Side-chain replacements in a nanobody against a Gorillibacterium zinc ribbon protein

The target was a zinc ribbon domain-containing protein from Gorillibacterium: MMTSEMTICQSCAMPLTTPETFGTNADGSKNEEYCTYCMQDGIFLDDCSMEKQIEDCIPHVSNNNPYPDAGAARTAMHEIFPKLKRWSKER

The starting binder was a nanobody (VHH) of 112 residues: EVQLVESGGGLVQAGGSLRLSCVASGIIFGLVWSAWYRQPPGNERDWVATILLDVPVYADSVKGRFTVSRDNAKNTLYLQMNSLEPEDTATYYCWDYATQIWGQGTLVTVSS

A model of the two together, with the target as the first chain:
Amino acid sequence: MMTSEMTICQSCAMPLTTPETFGTNADGSKNEEYCTYCMQDGIFLDDCSMEKQIEDCIPHVSNNNPYPDAGAARTAMHEIFPKLKRWSKER
Amino acid sequence: EVQLVESGGGLVQAGGSLRLSCVASGIIFGLVWSAWYRQPPGNERDWVATILLDVPVYADSVKGRFTVSRDNAKNTLYLQMNSLEPEDTATYYCWDYATQIWGQGTLVTVSS
């Protein structure tokens, strides 16, 4: 298999491309499901609602990176975030 | 070395269709968060569409006419353009969020 699928942070959708982007588990090992800005030591760094996480992410993905403005980013994130593990209603 | 290469551009009559491709080489991450932009002659580069996972978002000017999709097995991003108008004339670029890399572009000319 010549390609591997990219994973994204299950809290904020950030692509997990290098070990430096991975969060850490309680034992200090790399967490491959959440990024370093969302999880350290097995703990979410911000105990917030999905809506707050979305609003915090919008400035980082607006201005053509890749969304043109906050409105487009917000629309996309409200469709994406419920599919992420942290915000899914499944138990 | 990571590269994005667009293809499928050309001259087409108004009302016609084209399918653009963007092939990623040297990427082991896939094109999970990618976008299409276009630059009309003499103008700035404009956003066309973005796709993250299976969730696309489109510029109002192309909504309903253009469809972005991805084939993970081929590491390729597509832009299906239907009902083309002369205002769609531009060089089309693909872009990948994870690598922050642009392709070199493919020219689409829509004649009236």

Residues are numbered sequentially along each chain, not by an antibody scheme. All structures and binding outcomes described here were computed, and none was measured.

The site on the target comprised an N-terminal loop region including M6, I8, P15 and T17, a loop from N64 to P68, and helical surfaces bearing V61, A76, E79, I80 and K83. In the starting nanobody, CDR1 lay against the N-terminal region and reached across to the second loop, which CDR3 and the framework also touched. CDR2 covered the helix around target I80. Each mutant was made from the best design so far, called the reference, and compared with it.

1. Replacing V with T at position 32 in CDR1 and Y with K at position 97 in CDR3 left predicted binding about the same. V32 had rested on target M6, whereas the threonine only grazed T7. Y97 had lain against target P15, N65 and P66; the lysine kept the P15 contact and hydrogen-bonded to N65 and the backbones of H60 and N65. These polar contacts may have offset the lost packing. Neither replacement was kept.

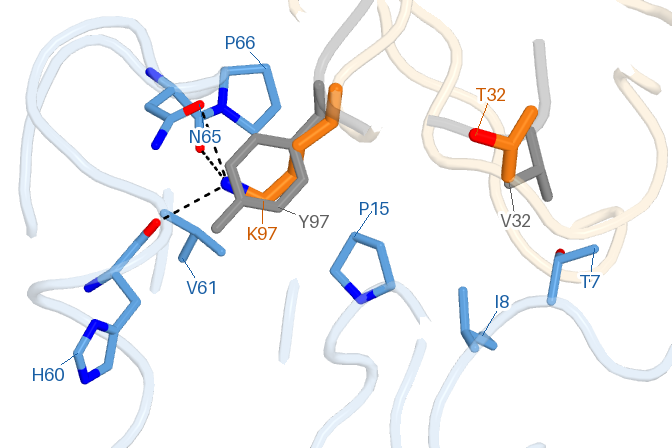
Y to K at position 97 and V to T at position 32, with old side chains gray, new ones orange and target residues, including T7, P15, H60 and N65, blue. Dashes in these pictures mark polar contacts in a single prediction; some don't hold up in repeat predictions, and the text doesn't count them.

2. A mutant with F to L at position 29 in CDR1 and L to P at position 53 in CDR2 was predicted to bind far more weakly and was dropped. F29 had contacted target M6 and T17 and shared a main-chain hydrogen bond with M6, while L53 had touched target I8. The mutant could not be placed reliably on the target. Proline restricts the backbone and may have distorted CDR2, but its effect could not be separated from the loss of the aromatic ring.

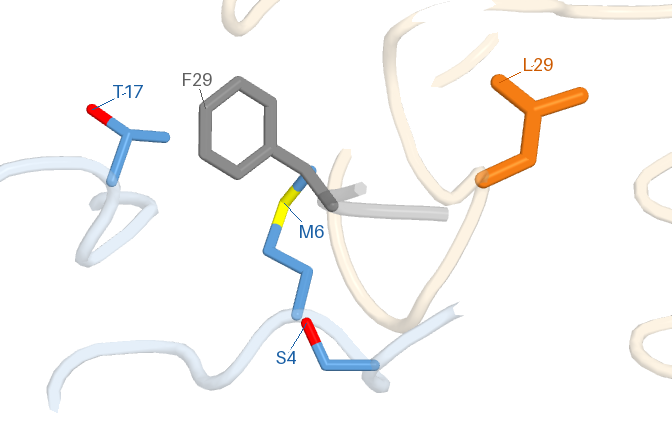
F to L at position 29, laid onto the reference pose, with target S4, M6 and T17.

3. With I to Y at position 28 in CDR1, the nanobody was predicted to bind about as tightly as before. The isoleucine had only brushed target S4 and E5, and the tyrosine found no lasting partner. This position seemed too peripheral for a larger side chain to matter, and the starting design remained the reference.

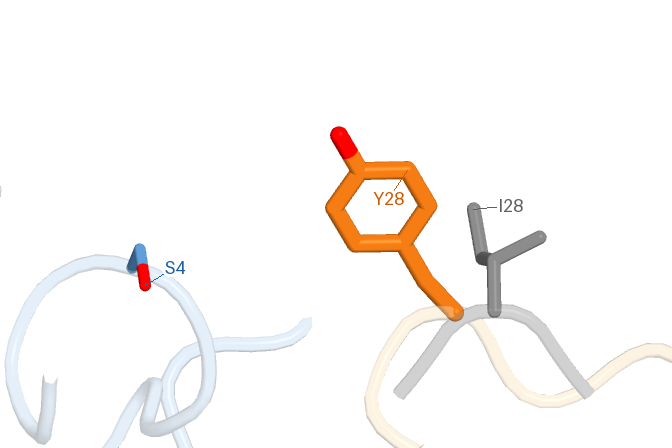
I to Y at position 28, with target S4.

4. Combining V to G at position 55 in CDR2 with A to F at position 98 in CDR3 gave much weaker predicted binding. V55 had sat against target E79, I80 and K83, and A98 against target P15. No dependable complex emerged for the mutant. Glycine could have removed packing on the helix, or phenylalanine could have crowded a space suited to a methyl group. Both were discarded.

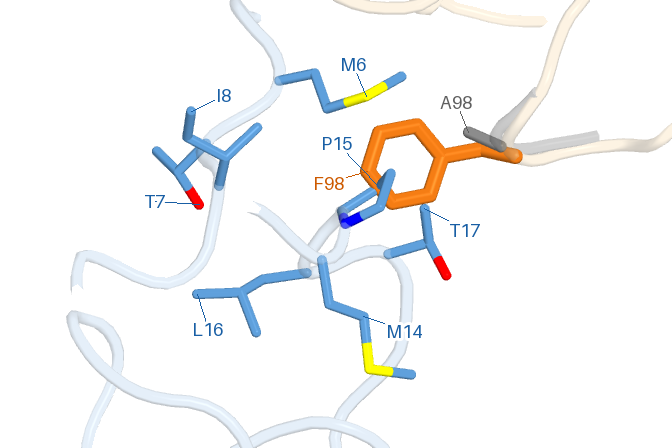
A to F at position 98, laid onto the reference pose, with target M6 to I8 and M14 to T17.

5. The single replacement of W to F at position 33 in CDR1 produced a mutant predicted to bind more tightly. The smaller ring met the same target residues as the indole: P15, V61, P66 and Y67. Around it, binder V32 gained contact with P15, binder A35 reached P66, and binder W47 hydrogen-bonded to the P66 backbone, although Y97 of the binder lost its P66 contact. Phenylalanine perhaps filled this hydrophobic patch while letting its neighbours settle closer. The mutant became the reference.

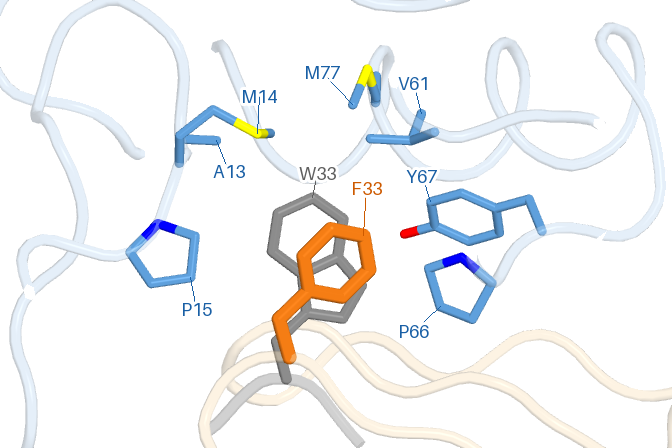
W to F at position 33, among target residues including P15, V61, P66 and Y67.

6. Predicted binding was essentially unchanged by G to N at position 30 in CDR1. The glycine had made no persistent contact, and the asparagine formed a hydrogen bond to target T7. Such a bond may bring little when both partners must give up bonds to water to make it. G30 was retained.

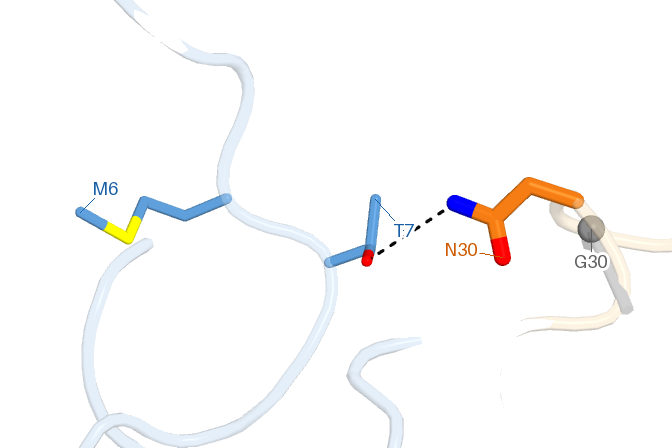
G to N at position 30, with target M6 and T7.

7. When F to L at position 33 accompanied Y to L at position 97, the mutant was predicted to bind much more weakly and was set aside. Both rings had contacted target P15 and V61, with F33 also meeting P66 and Y67, and Y97 also meeting M14 and N65. The mutant's position on the target was uncertain. Leucine is hydrophobic but has no flat face, so ring shape or size probably mattered at one or both positions.

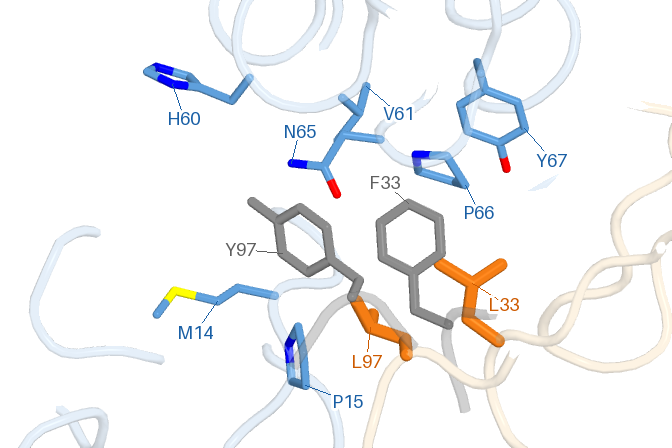
F to L at position 33 and Y to L at position 97, with target residues including P15, V61, N65 and P66.

8. Shortening Q to N at position 100 in CDR3 weakened predicted binding. The glutamine had hydrogen-bonded to target N65, whereas the asparagine held no stable contact. It offered the same amide on a chain one methylene shorter, which suggested that the bond depended on reach. Q100 stayed.

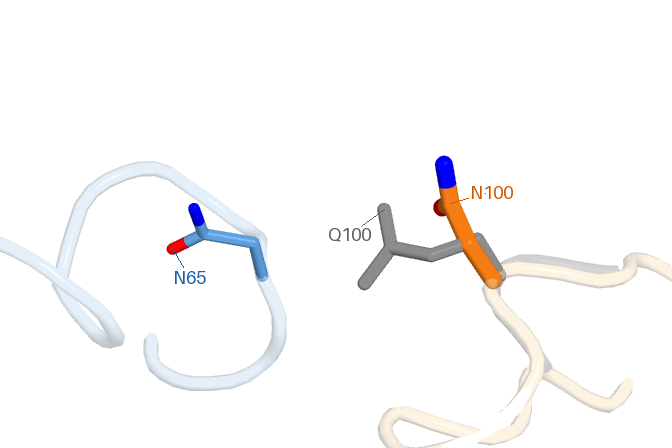
Q to N at position 100, with target N65.

9. Far weaker binding was predicted for F to I at position 33 together with Q to T at position 100. Isoleucine kept target P66 but lost P15, V61 and Y67, and threonine did not maintain the bond to target N65. Further losses included a salt bridge between binder D54 and target K83. Both β-branched side chains appeared too short for their sites, though their shares of the effect were unknown. The reference stood.

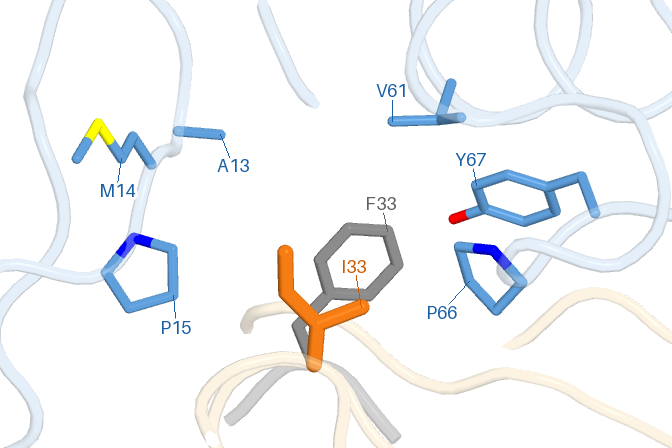
F to I at position 33, with target residues including P15, V61, P66 and Y67.

10. The mutant carrying V to Y at position 57 in CDR2 and A to V at position 98 was predicted to bind far more weakly and was not kept. V57 had touched target A76, and A98 target P15. Both replacements added bulk where small side chains already reached the target. Crowding was therefore plausible, but there was no trustworthy bound structure in which to check it.

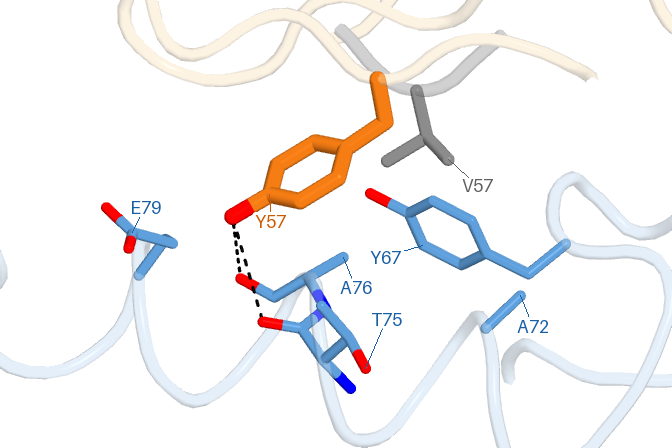
V to Y at position 57, with target Y67, A72, T75, A76 and E79.

11. Changing L to Y at position 52 in CDR2 greatly weakened predicted binding. The leucine had leaned on target I80. Tyrosine kept that contact, added target I8, A13 and Y67, and hydrogen-bonded to the A13 backbone, while binder T50 lost its bond to the backbone of target P66. The contacts alone did not explain so large a penalty, although fitting the ring may have disturbed the neighbouring interface. L52 was retained.

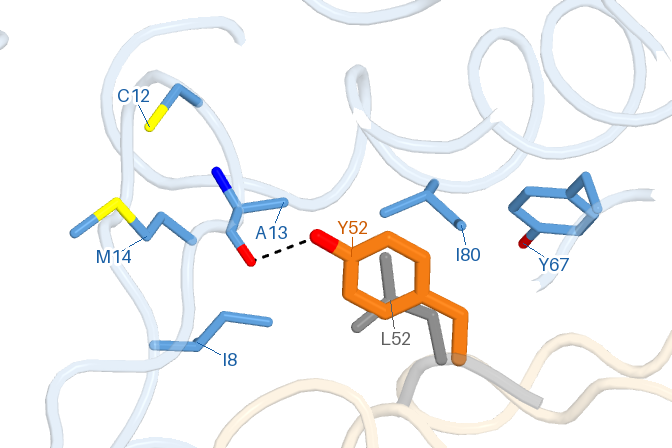
L to Y at position 52, with target residues including I8, A13, Y67 and I80.

12. With F to N at position 29 and L to G at position 53, the nanobody was predicted to bind more tightly. In the reference, F29 only skimmed target T17; the asparagine lay against T7 and hydrogen-bonded to the backbone of L16, while binder I27 took up contact with T17. Glycine gave up the leucine's contact with target I8, and binder V57 left target A76. A small amide may have suited the accessible loop backbone better than a loosely held ring, though this mutant alone could not apportion the gain. Both replacements passed into the new reference.

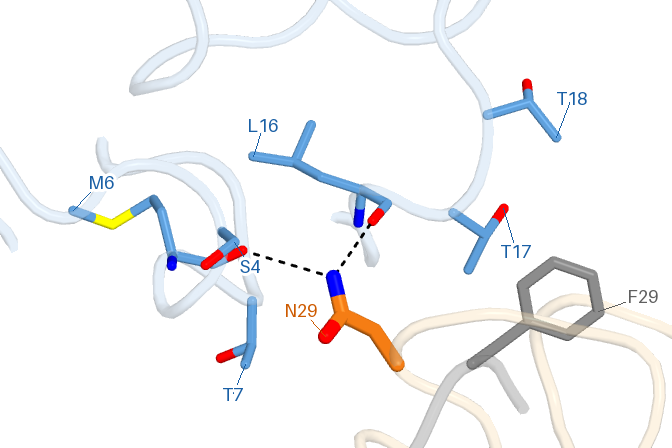
F to N at position 29, with target residues including T7, L16 and T17.

13. Pairing N to D at position 29 with Y to A at position 97 gave a mutant predicted to bind much more weakly. Aspartate lost the contacts with target T7 and L16. Alanine scarcely reached target P15, where tyrosine had covered P15, V61 and N65. The nanobody shifted, and its F33 lost target V61. The missing ring, the new charge or aspartate's lack of a side-chain hydrogen-bond donor could each have contributed. Neither replacement was adopted.

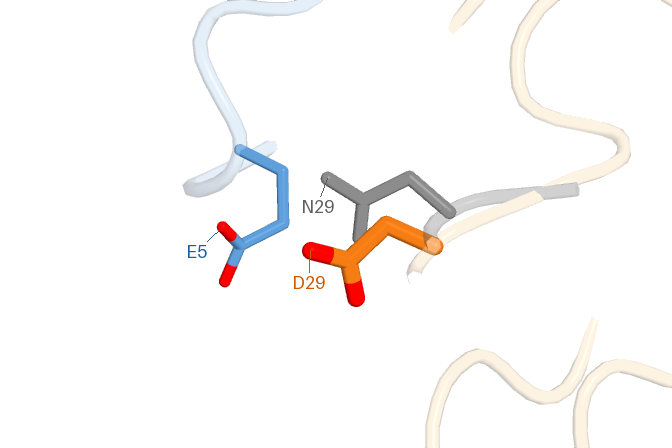
N to D at position 29, with the earlier binder laid onto the new pose and target E5 drawn.

14. Predicted binding fell sharply with T to V at position 50 and L to I at position 52, both in CDR2. Valine preserved the packing against target P66 and Y67, but the hydrogen bond to the P66 backbone disappeared along with the hydroxyl. Isoleucine kept target I80 and added I8. Nearby contacts rearranged, with binder F33 losing target Y67 and binder A35 losing P66. The missing bond was a plausible cause, but altered branching at position 52 could not be excluded. The reference was unchanged.

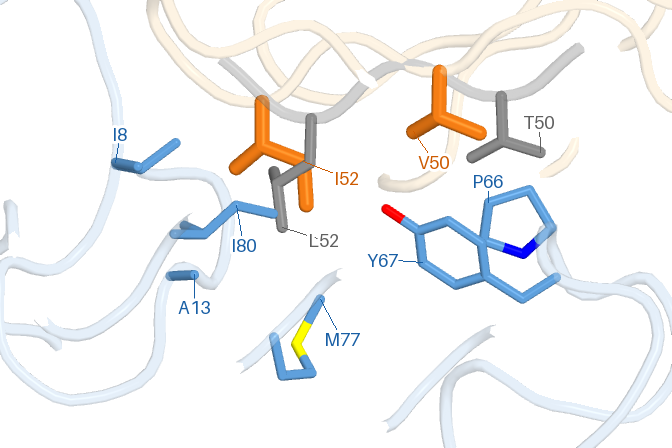
L to I at position 52 and T to V at position 50, with target residues including I8, P66, Y67 and I80.

15. The reversion of F to W at position 33 was predicted to make the nanobody bind more weakly. Tryptophan kept target P15, V61, P66 and Y67 and added M77, and binder V57 and Y97 also gained contacts. Binder A35, however, lost target P66. As mutant 5 had suggested, a close fit around that proline seemed to count for more than extra contact. F33 stayed.

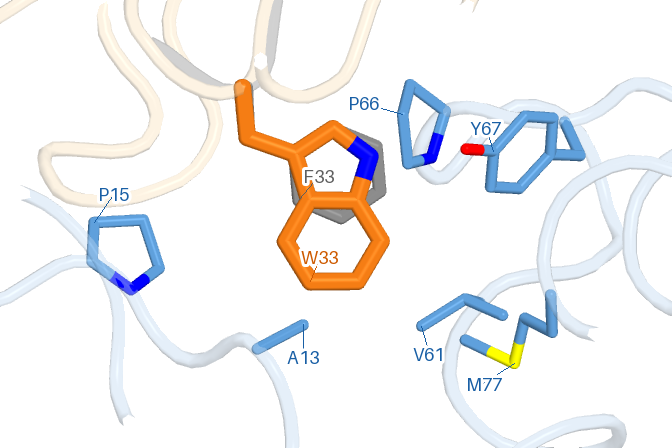
F to W at position 33, with target residues including P15, P66, Y67 and M77.

16. Returning N to F at position 29, with G53 still present, led to weaker predicted binding. The ring lay on target T17 and T18, giving up the T7 contact and the L16 backbone bond. Binder I27 lost target T17, T50 its bond to target P66, and D54 its salt bridge to target K83. This comparison isolated a benefit from N29, which was kept, while the separate effect of G53 remained untested.

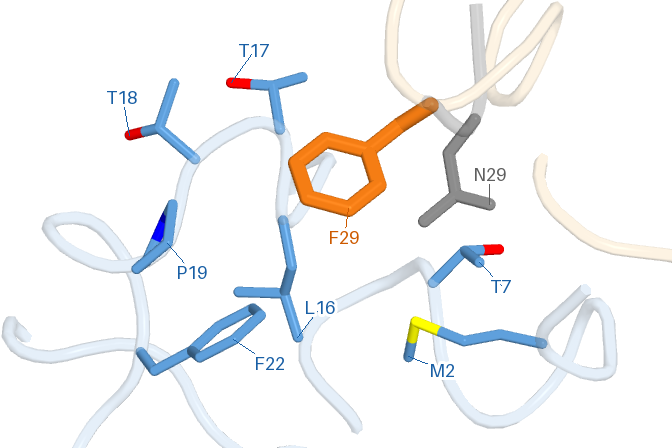
N to F at position 29, with target residues including T7, L16, T17 and T18.

17. A mutant with V to N at position 32 and W to S at position 95 in CDR3 was predicted to bind far more weakly and was rejected. Asparagine traded packing against target T7, I8 and P15 for a hydrogen bond to T7. Serine made no lasting contact where tryptophan had covered target N65 and P66, and the nanobody moved on the site. Loss of nonpolar surface at either position could have accounted for the result.

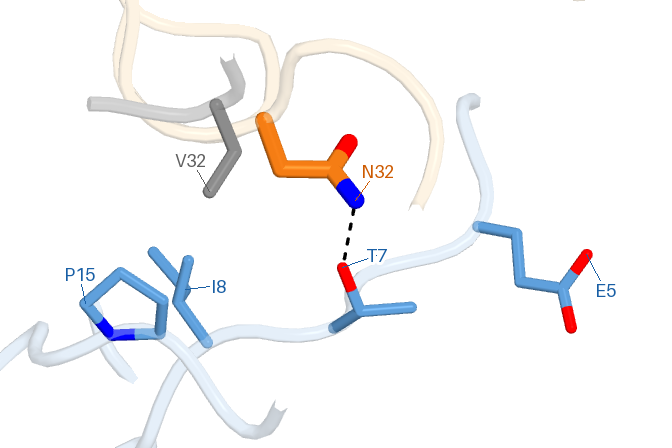
V to N at position 32, with target E5, T7, I8 and P15.

The best design overall was mutant 12, which carried F to N at position 29, W to F at position 33 and L to G at position 53. It was predicted to bind far more tightly than the starting nanobody, and its interface was modelled with moderate confidence.

Its sequence was: EVQLVESGGGLVQAGGSLRLSCVASGIINGLVFSAWYRQPPGNERDWVATILGDVPVYADSVKGRFTVSRDNAKNTLYLQMNSLEPEDTATYYCWDYATQIWGQGTLVTVSS

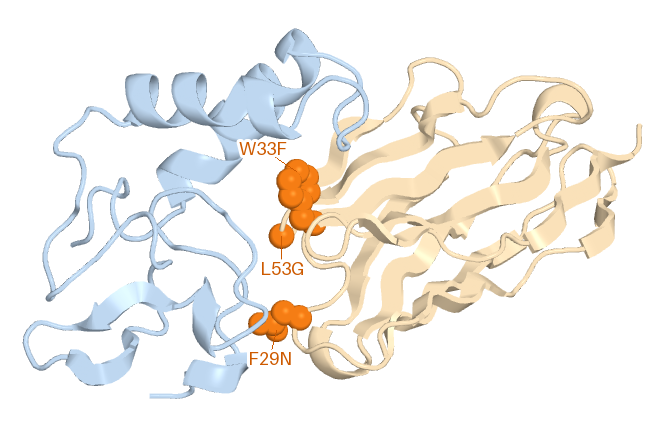
The final complex, with the target pale blue, the binder pale orange and the replacements at positions 29, 33 and 53 as orange spheres.

The predictions favored a binder that covered target P15, V61 and P66 with aromatic side chains and bonded to the adjoining loops. Single replacements gave the clearest preferences: phenylalanine over tryptophan at binder position 33, asparagine over phenylalanine at 29 beside the target's L16 backbone, leucine over tyrosine at 52 against I80, and a glutamine at 100 long enough to reach N65. Paired replacements suggested, less firmly, keeping the hydroxyl of T50, the ring of W95 and compact nonpolar residues at 55, 57 and 98. Position 97 appeared to need a side chain long enough to span target P15 and N65, as tyrosine and lysine both were. Binder Y37, W47 and D54 supplied further polar contacts but were never varied, while the replacements tried at 28 and 30 made little difference. The changes to avoid, by these predictions, were trimming the central rings to short or branched side chains, removing established hydrogen bonds and adding bulk where a smaller residue already fitted, even when that bulk brought new contacts.